Client: Which surface of the target, a DNA breaking-rejoining protein from Alphaproteobacteria, does this minibinder cover?

Target: MKARSERRAATGRLRSRPAAILCACLALSLPGPAPAQERAAIRFATGANSATVADALNGRDYRDYVLVARQGQTLSFTLEATGGDGHGSVYANVLPPGSDGVAILVGSSLPDGNGSVVLPESGDYVLRVYLMGNDRDAAKTVEYVLEPRIE

Starting binder: MKKLEKILQALQKDGGIVNIYELDKDGKLTAYSEEGKIYIETKNGEYSVDLDKIKTVDDLEKAFEEAKEELQ

A model of the two together, with the target as the first chain:
């Protein structure tokens, strides 16, 4: 019973484009956003408005998750540390389309690290997950579950 | 384990999907539930198990390990 694969984003997609093809070396001719190709996609089931991501971070690394959304929708998320050798100091920011790191929602300023924001424009948003404090500075590993929702 | 509890809760909803990344690897697992089954997708293929057989986080963990072994 394999019909389910048609409801998924393509599996087995090769992500070696920057390294294997030297496209980053040809940025002038193919000015693709090489950093954006390292971003993780979040797959929602057909008709679903939420998804679950289980991942981990170490120290000063961050993970970018791309979400396509429209102006006026609400992007919300819950974020919870689920393990690792850190103290669970994991947060997420919402970056608007085209941002180089400037956020419209800063997760570390939220009381419980969960967030919600009405989106000011249509496009590719990024949930950037990162560690702070000792978890970042002492290179701890934090496992987490992120649950985004777009309504 | 809190991670596996969250994953199981997500898969118990029809149409639930979980995106699972392993630290320091390119590998990604996607798990989703549909029509009474859990499908576990890797870059090497797809493994399925009846949702009825996944009652505890231990059941889920075994299913993920079996999927990884079968799909190497």
């Amino acid at each position: 019973m394999k019909a389910r694969s048609e409801r998924r984003a393509a599996t087995g997609r090769l992500r070696s484009r920057p390294a294997a093809i030297l496209c980053a070396c040809l940025a002038l001719s193919l000015p693709g956003p090489a950093p954006a190709q390292e971003r993780a996609a979040i797959r929602f089931a057909t008709g679903a408005n939420s998804a679950t991501v289980a991942d981990a971070l170490n120290g000063r690394d961050y993970r970018d998750y791309v979400l396509v959304a429209r102006q006026g929708q609400t992007l919300s998320f819950t974020l919870e540390a689920t393990g690792g050798d850190g103290h669970g100091s994991v947060y997420a920011n919402v970056l608007p389309p085209g941002s180089d790191g400037v956020a419209i929602l800063v997760g570390s300023s939220l009381p419980d690290g969960n967030g919600s924001v009405v989106l000011p424009e249509s496009g590719d948003y990024v949930l950037r997950v990162y560690l702070m404090g000792n978890d970042r500075d002492a290179a701890k590993t934090v496992e987490y579950v992120l649950e985004p929702r777009i309504e | 384990m809190k991670k596996l509890e969250k994953i199981l809760q997500a898969l118990q909803k029809d149409g639930g999907i979980v995106n699972i990344y392993e630290l320091d690897k390119d590998g990604k697992l996607t798990a989703y539930s549909e029509e009474g089954k859990i499908y576990i997708e890797t870059k090497n293929g797809e493994y399925s198990v009846d949702l009825d057989k996944i009652k505890t986080v231990d059941d889920l963990e075994k299913a993920f390990e079996e999927a990884k072994e079968e799909l190497q």

Consultant: It covers the target's exposed strand at T52 to A56, the loop at A40 to A45, and neighboring strands carrying E80, T82 and E143. The binder's first strand pairs with T52 and A54 through backbone hydrogen bonds, and its first helix lies alongside. All structures and effects on binding here are inferred from computation, not measured. Each variant is compared with the template, the best design so far.

Client: What does E22N do in the binder's loop?

Consultant: Predicted affinity is about the same, so the template stays. E22 has no steady target contact, whereas asparagine hydrogen-bonds to the target's D55. The pose shifts and binder L23 leaves target A56, which may offset that gain.

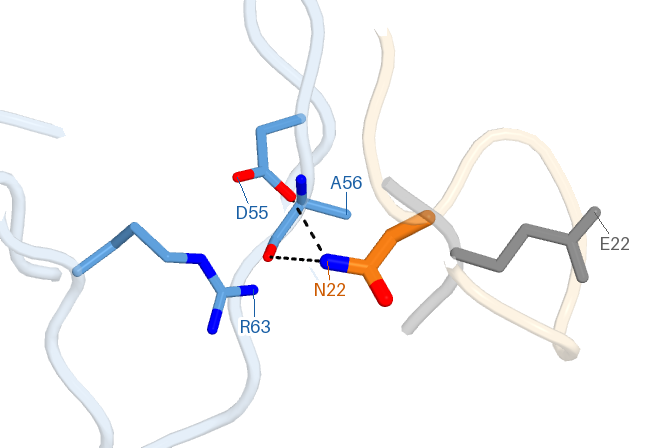
E22N near target D55, A56 and R63, with the old side chain gray, the new one orange and target residues blue. Dashes in these pictures mark polar contacts in a single prediction; the text counts only contacts that most of the models share.

Client: What about K13L with V18S?

Consultant: The pair is predicted to diminish binding, leaving no reliable pose. Binder K13 has no lasting target contact, while V18 rests against the target's T52. Small, polar serine may weaken that packing, but the two effects cannot be separated.

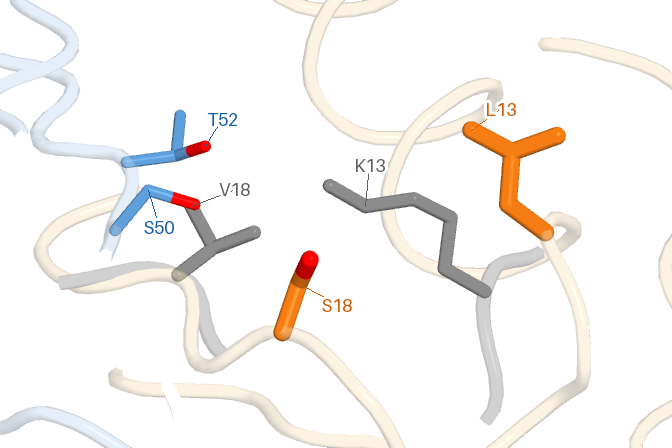
V18S and K13L overlaid on the template's pose, with target S50 and T52.

Client: And I17A with Y32P?

Consultant: Predicted affinity is lower, and the binder's placement becomes uncertain. I17 normally lies against the target's R43, F44 and A45, which alanine would struggle to cover. Y32 makes no steady target contact, but proline could disrupt the binder's second strand. Either might be responsible.

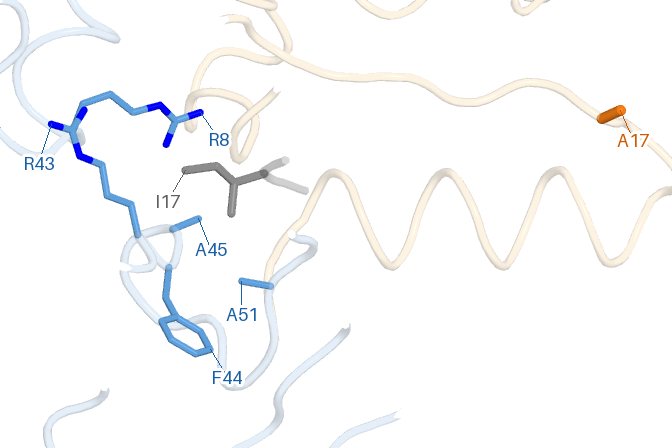
I17A overlaid on the template's pose, beside target R43, F44, A45 and A51.

Client: How does K3H fare in the first helix?

Consultant: It is predicted to boost binding and becomes the template. Lysine touches the target's A54 and T82 and forms a salt bridge with E143. In a shifted pose, histidine packs against all three and hydrogen-bonds with T82. A compact polar ring seems to suit this spot better than a long, charged chain.

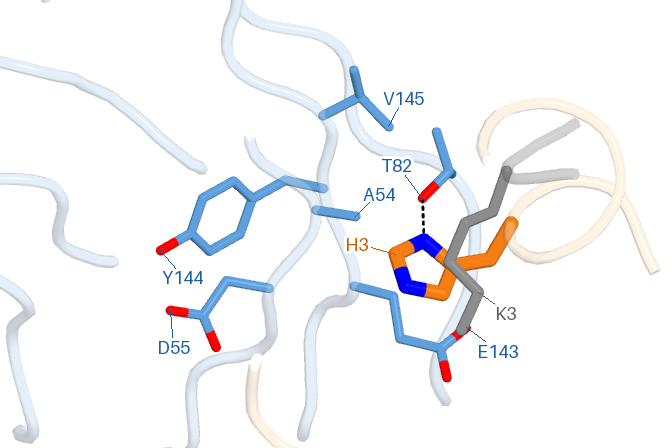
K3H beside target A54, T82 and E143.

Client: Next, V18L with I20F?

Consultant: Together they are predicted to diminish binding. Valine's packing against target T52 gives way to leucine merely grazing R43 and T52, while position 20 only brushes A54 either way. The pose moves, and binder E41 loses its salt bridge to target R43. One or both bulkier side chains may fit poorly.

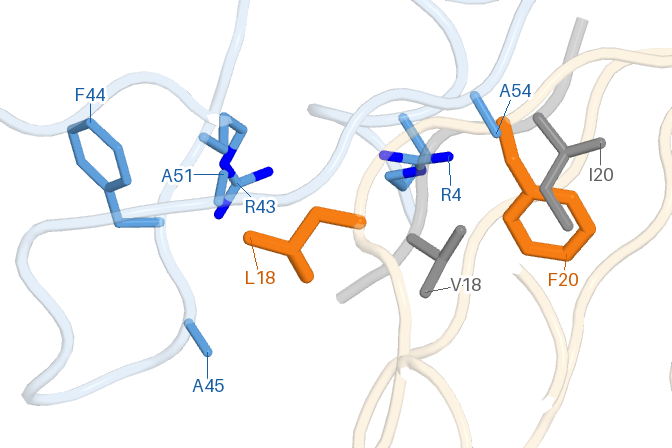
V18L and I20F, with the old binder on the new pose, near target R43, A51 and A54.

Client: What happens with H3S?

Consultant: Predicted affinity drops, and no dependable pose emerges. Serine can hydrogen-bond, but is probably too short to span the target's A54, T82 and E143 as histidine does.

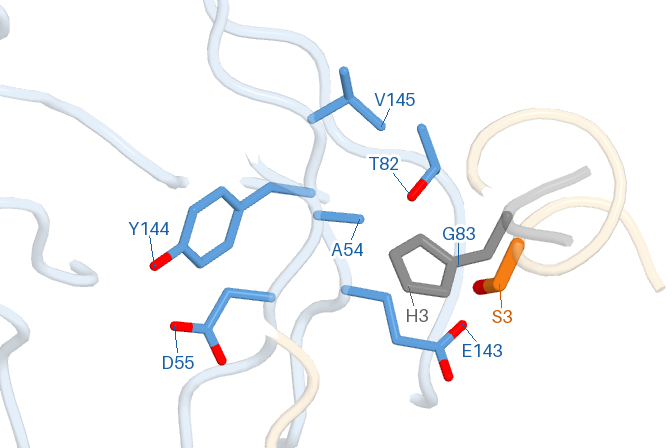
H3S overlaid on the template's pose, near target A54, T82 and E143.

Client: And M1R, at the binder's tip?

Consultant: This replacement is predicted to diminish binding. Neither side chain steadily touches the target, and binder E22 actually loses an unfavorable approach to target D55, so the contacts don't explain the result.

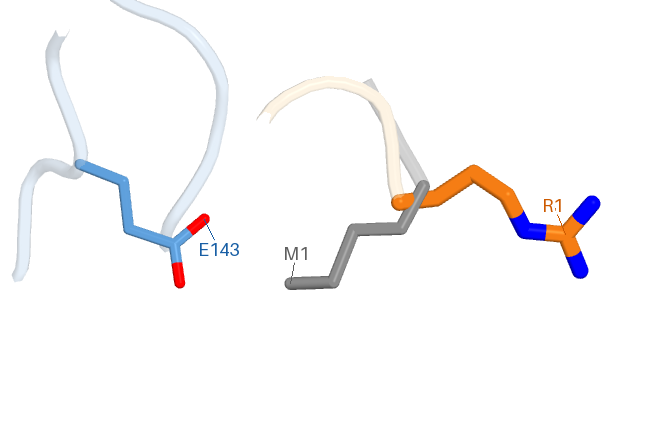
M1R with target E143.

Client: What of K6N with N19R?

Consultant: Predicted affinity is far lower, with no trustworthy pose. Binder K6 forms a salt bridge with target E80 and touches V145, while N19 hydrogen-bonds to the backbone of R43 and T52. Losing the charge, crowding position 19 with arginine, or both could account for it.

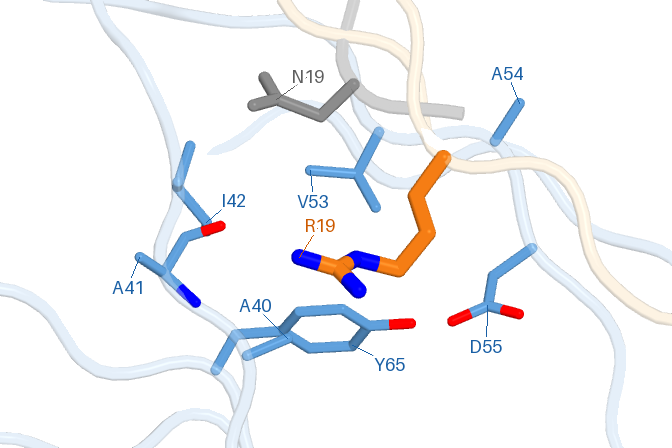
N19R overlaid on the template's pose, among target A41, I42, V53 and A54.

Client: What does A10P do?

Consultant: It is predicted to diminish binding sharply, and the binder finds no settled position. A10 sits against the target's T52. Proline lacks the backbone hydrogen a helix needs, so it probably distorts this one.

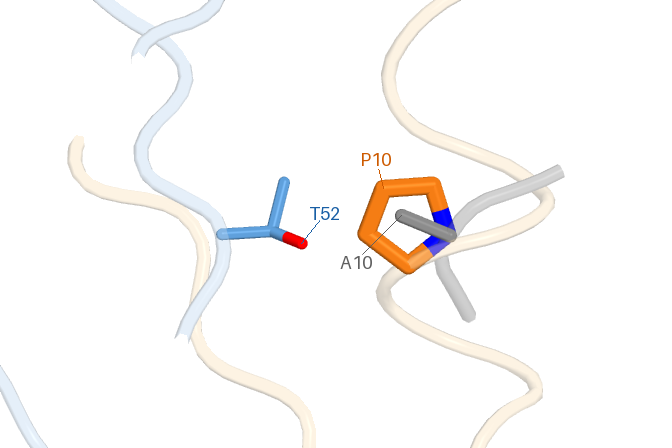
A10P overlaid on the template's pose, beside target T52.

Client: And N19V?

Consultant: Predicted affinity is lower. Valine keeps the strand pairing with target T52 and A54, but cannot make asparagine's side-chain hydrogen bonds. As the pose shifts, binder I17 and E41 also lose hold of target R43. Position 19 appears to need a polar tip.

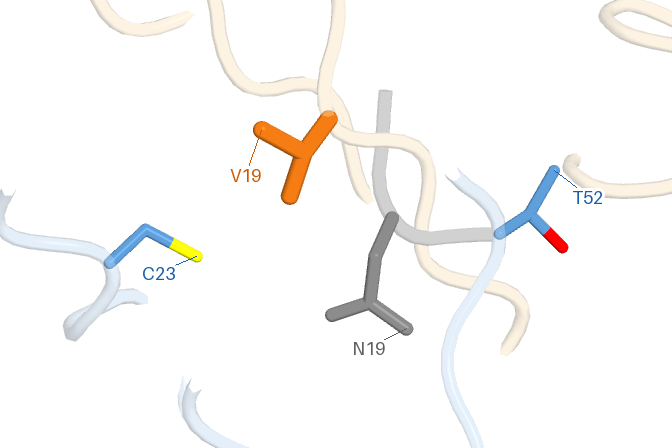
N19V near target T52, with the old binder on the new pose.

Client: How about N19Q with E22N?

Consultant: This pair is predicted to boost binding greatly and becomes the template. Glutamine preserves the strand pairing, hydrogen-bonds to the target backbone at A41 and R43 instead of R43 and T52, and packs against I42 and R43. Its extra length seems to suit that loop. N22 gives up glutamate's contact with target A56 and salt bridge to R63, but turns a like-charge approach to D55 into a hydrogen bond. In the shifted pose, binder I20 settles against A54.

Client: Is that all due to glutamine?

Consultant: Not necessarily. E22N alone makes little predicted difference on the starting design, but E22 has different contacts once H3 is present.

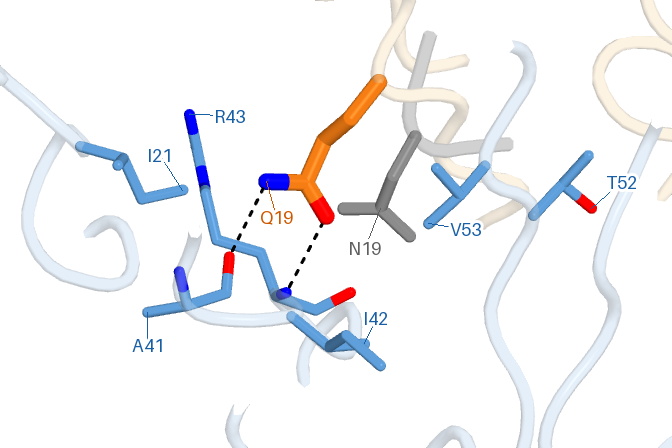
N19Q among target A41, I42, R43 and T52, with the old binder on the new pose.

Client: What does I17T do?

Consultant: Predicted affinity falls. The backbone bond to target T52 survives, but packing against R43, F44 and A45 disappears, and binder I7 leaves A54. Threonine is branched like isoleucine, yet probably too small and polar here.

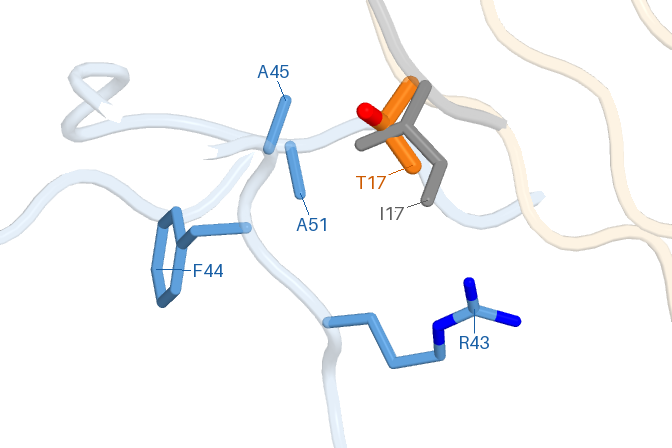
I17T beside target R43, F44, A45 and A51.

Client: And I7K with E70D?

Consultant: Predicted affinity is much lower, with no convincing pose. Binder I7 rests on the target's A54, whereas E70, in the second helix, has no steady target contact. Placing a charge against that nonpolar spot is the likelier cause, though neither replacement is isolated.

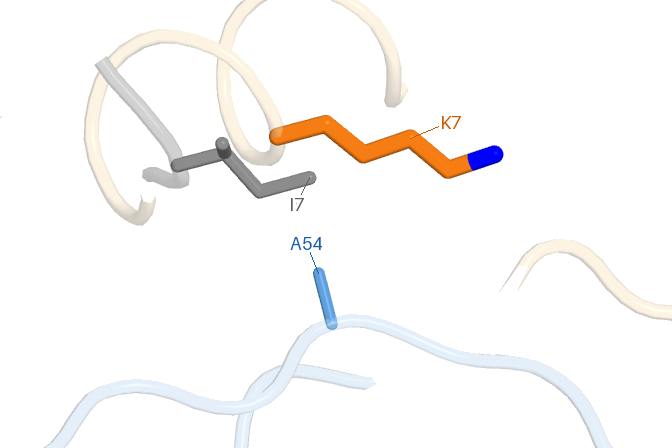
I7K beside target A54.

Client: What about I17Y?

Consultant: It is predicted to diminish binding severely. Tyrosine hydrogen-bonds to target R43 and still touches R43 and A45, but loses F44. The pose shifts, and binder Q19 stops packing against R43. The ring seems too bulky, despite its extra hydrogen bond.

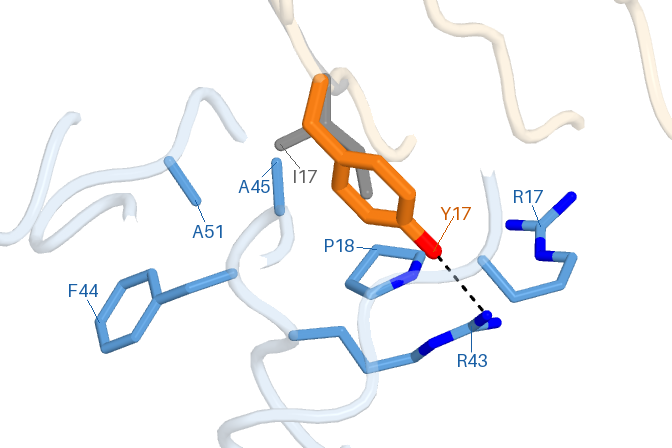
I17Y near target R43, F44, A45 and A51.

Client: How does G15P fare?

Consultant: Predicted affinity is higher, and this variant becomes the template. Glycine only skims target A45, and proline lightly touches A45, T46 and A48. Binder I17 gains contact with A51, although I7 leaves A54 and K13 nears the like-charged R149. Proline may stiffen the binder's loop in a shape that presents the strand well.

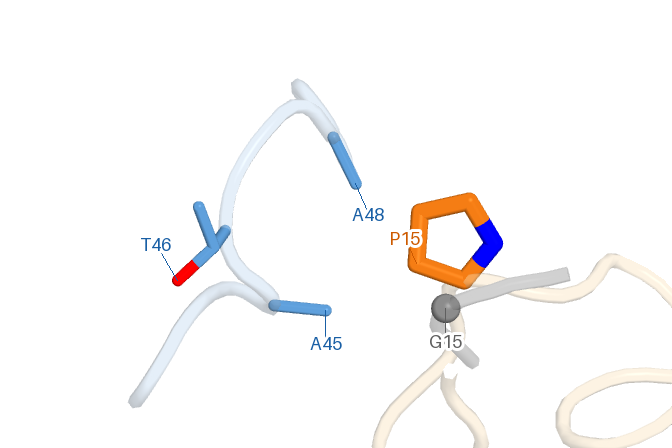
G15P beside target A45, T46 and A48.

Client: And A10P on this template?

Consultant: Again, predicted affinity is far lower. Proline touches target T52 as alanine does, but the pose moves. Binder K2 loses its salt bridge to E80, H3 leaves T82, and I17 leaves A51. That fits a distorted helix.

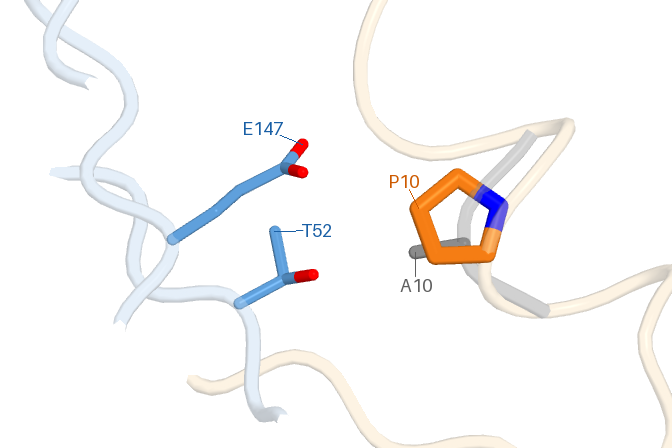
A10P with target T52 and E147.

Client: What happens with I20H?

Consultant: It is predicted to diminish binding steeply. Isoleucine packs against target A54, which histidine hardly reaches. Binder H3 gains contacts in the shifted pose, but Q19 loses its packing on R43 and L23 leaves A54. A polar ring seems a poor partner for alanine's methyl group.

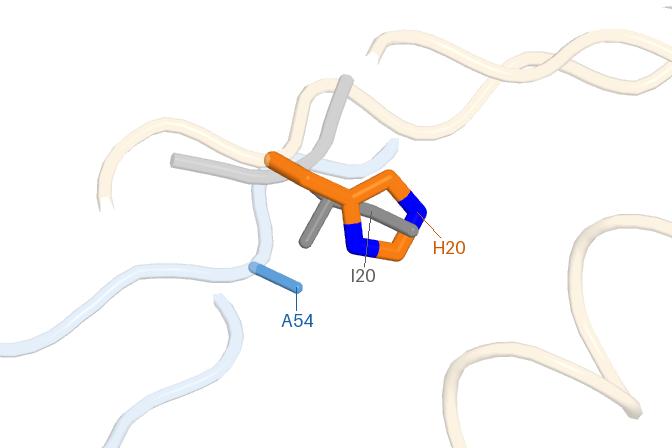
I20H beside target A54.

Client: And G16E?

Consultant: Predicted affinity plunges, and the pose becomes unreliable. Glycine only grazes the target's A45, so little direct contact is at stake. Glutamate may not fit, or the start of this binder strand may need glycine's backbone freedom.

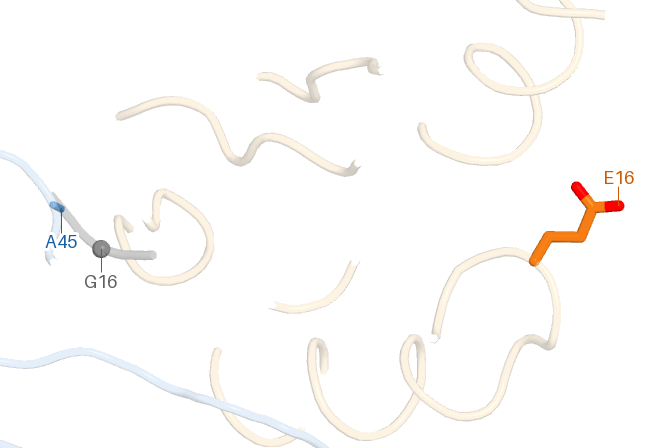
G16E overlaid on the template's pose, beside target A45.

Client: What about I20A with E41A?

Consultant: The pair is predicted to diminish binding substantially. Alanine at 20 scarcely touches target A54, alanine at 41 cannot keep the salt bridge to target R43, and the pose shifts. Both losses could matter, and their shares are unknown.

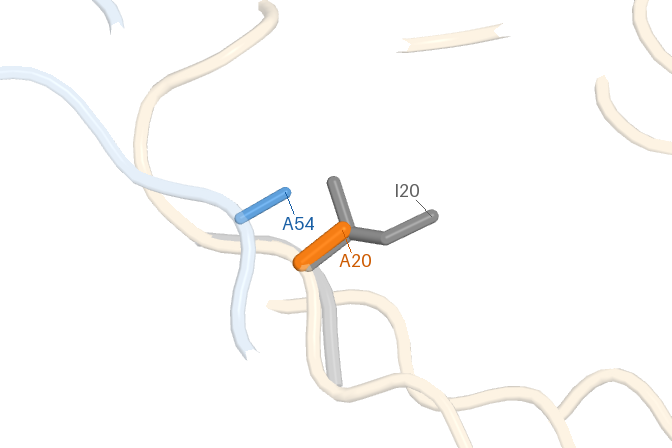
I20A beside target A54.

Client: Which design comes out best overall?

Consultant: The one carrying K3H, G15P, N19Q and E22N. Its predicted affinity is far higher than the starting design's, and its interface is modelled with confidence.

Final binder: MKHLEKILQALQKDPGIVQIYNLDKDGKLTAYSEEGKIYIETKNGEYSVDLDKIKTVDDLEKAFEEAKEELQ

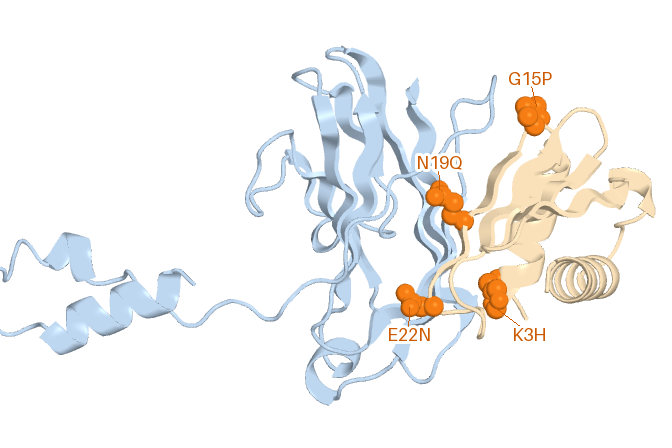
The final complex, with the target pale blue, the binder pale orange and side chains that differ from the start as orange spheres.

Client: So what does this target want from a binder?

Consultant: The predictions favor a strand paired with the target's T52 and A54, carrying isoleucine at 17 against R43 to A45 and at 20 against A54. Between them, they favor glutamine at 19 reaching the loop backbone, in combination with neutral asparagine at 22 beside D55. Binder Y21 covers A40, V53 and D55, though no variant tests it.

They also favor histidine at 3 near T82, and proline at 15 followed by glycine. V18, nonpolar I7 and the salt bridges from binder K2 and K6 to E80 and from binder E41 to R43 look worth keeping, on less direct evidence. They argue against proline within the first helix, a smaller or aromatic side chain at 17, valine at 19, glutamate at 16 and histidine at 20. An added hydrogen bond seems to offer little when it costs the packing around it.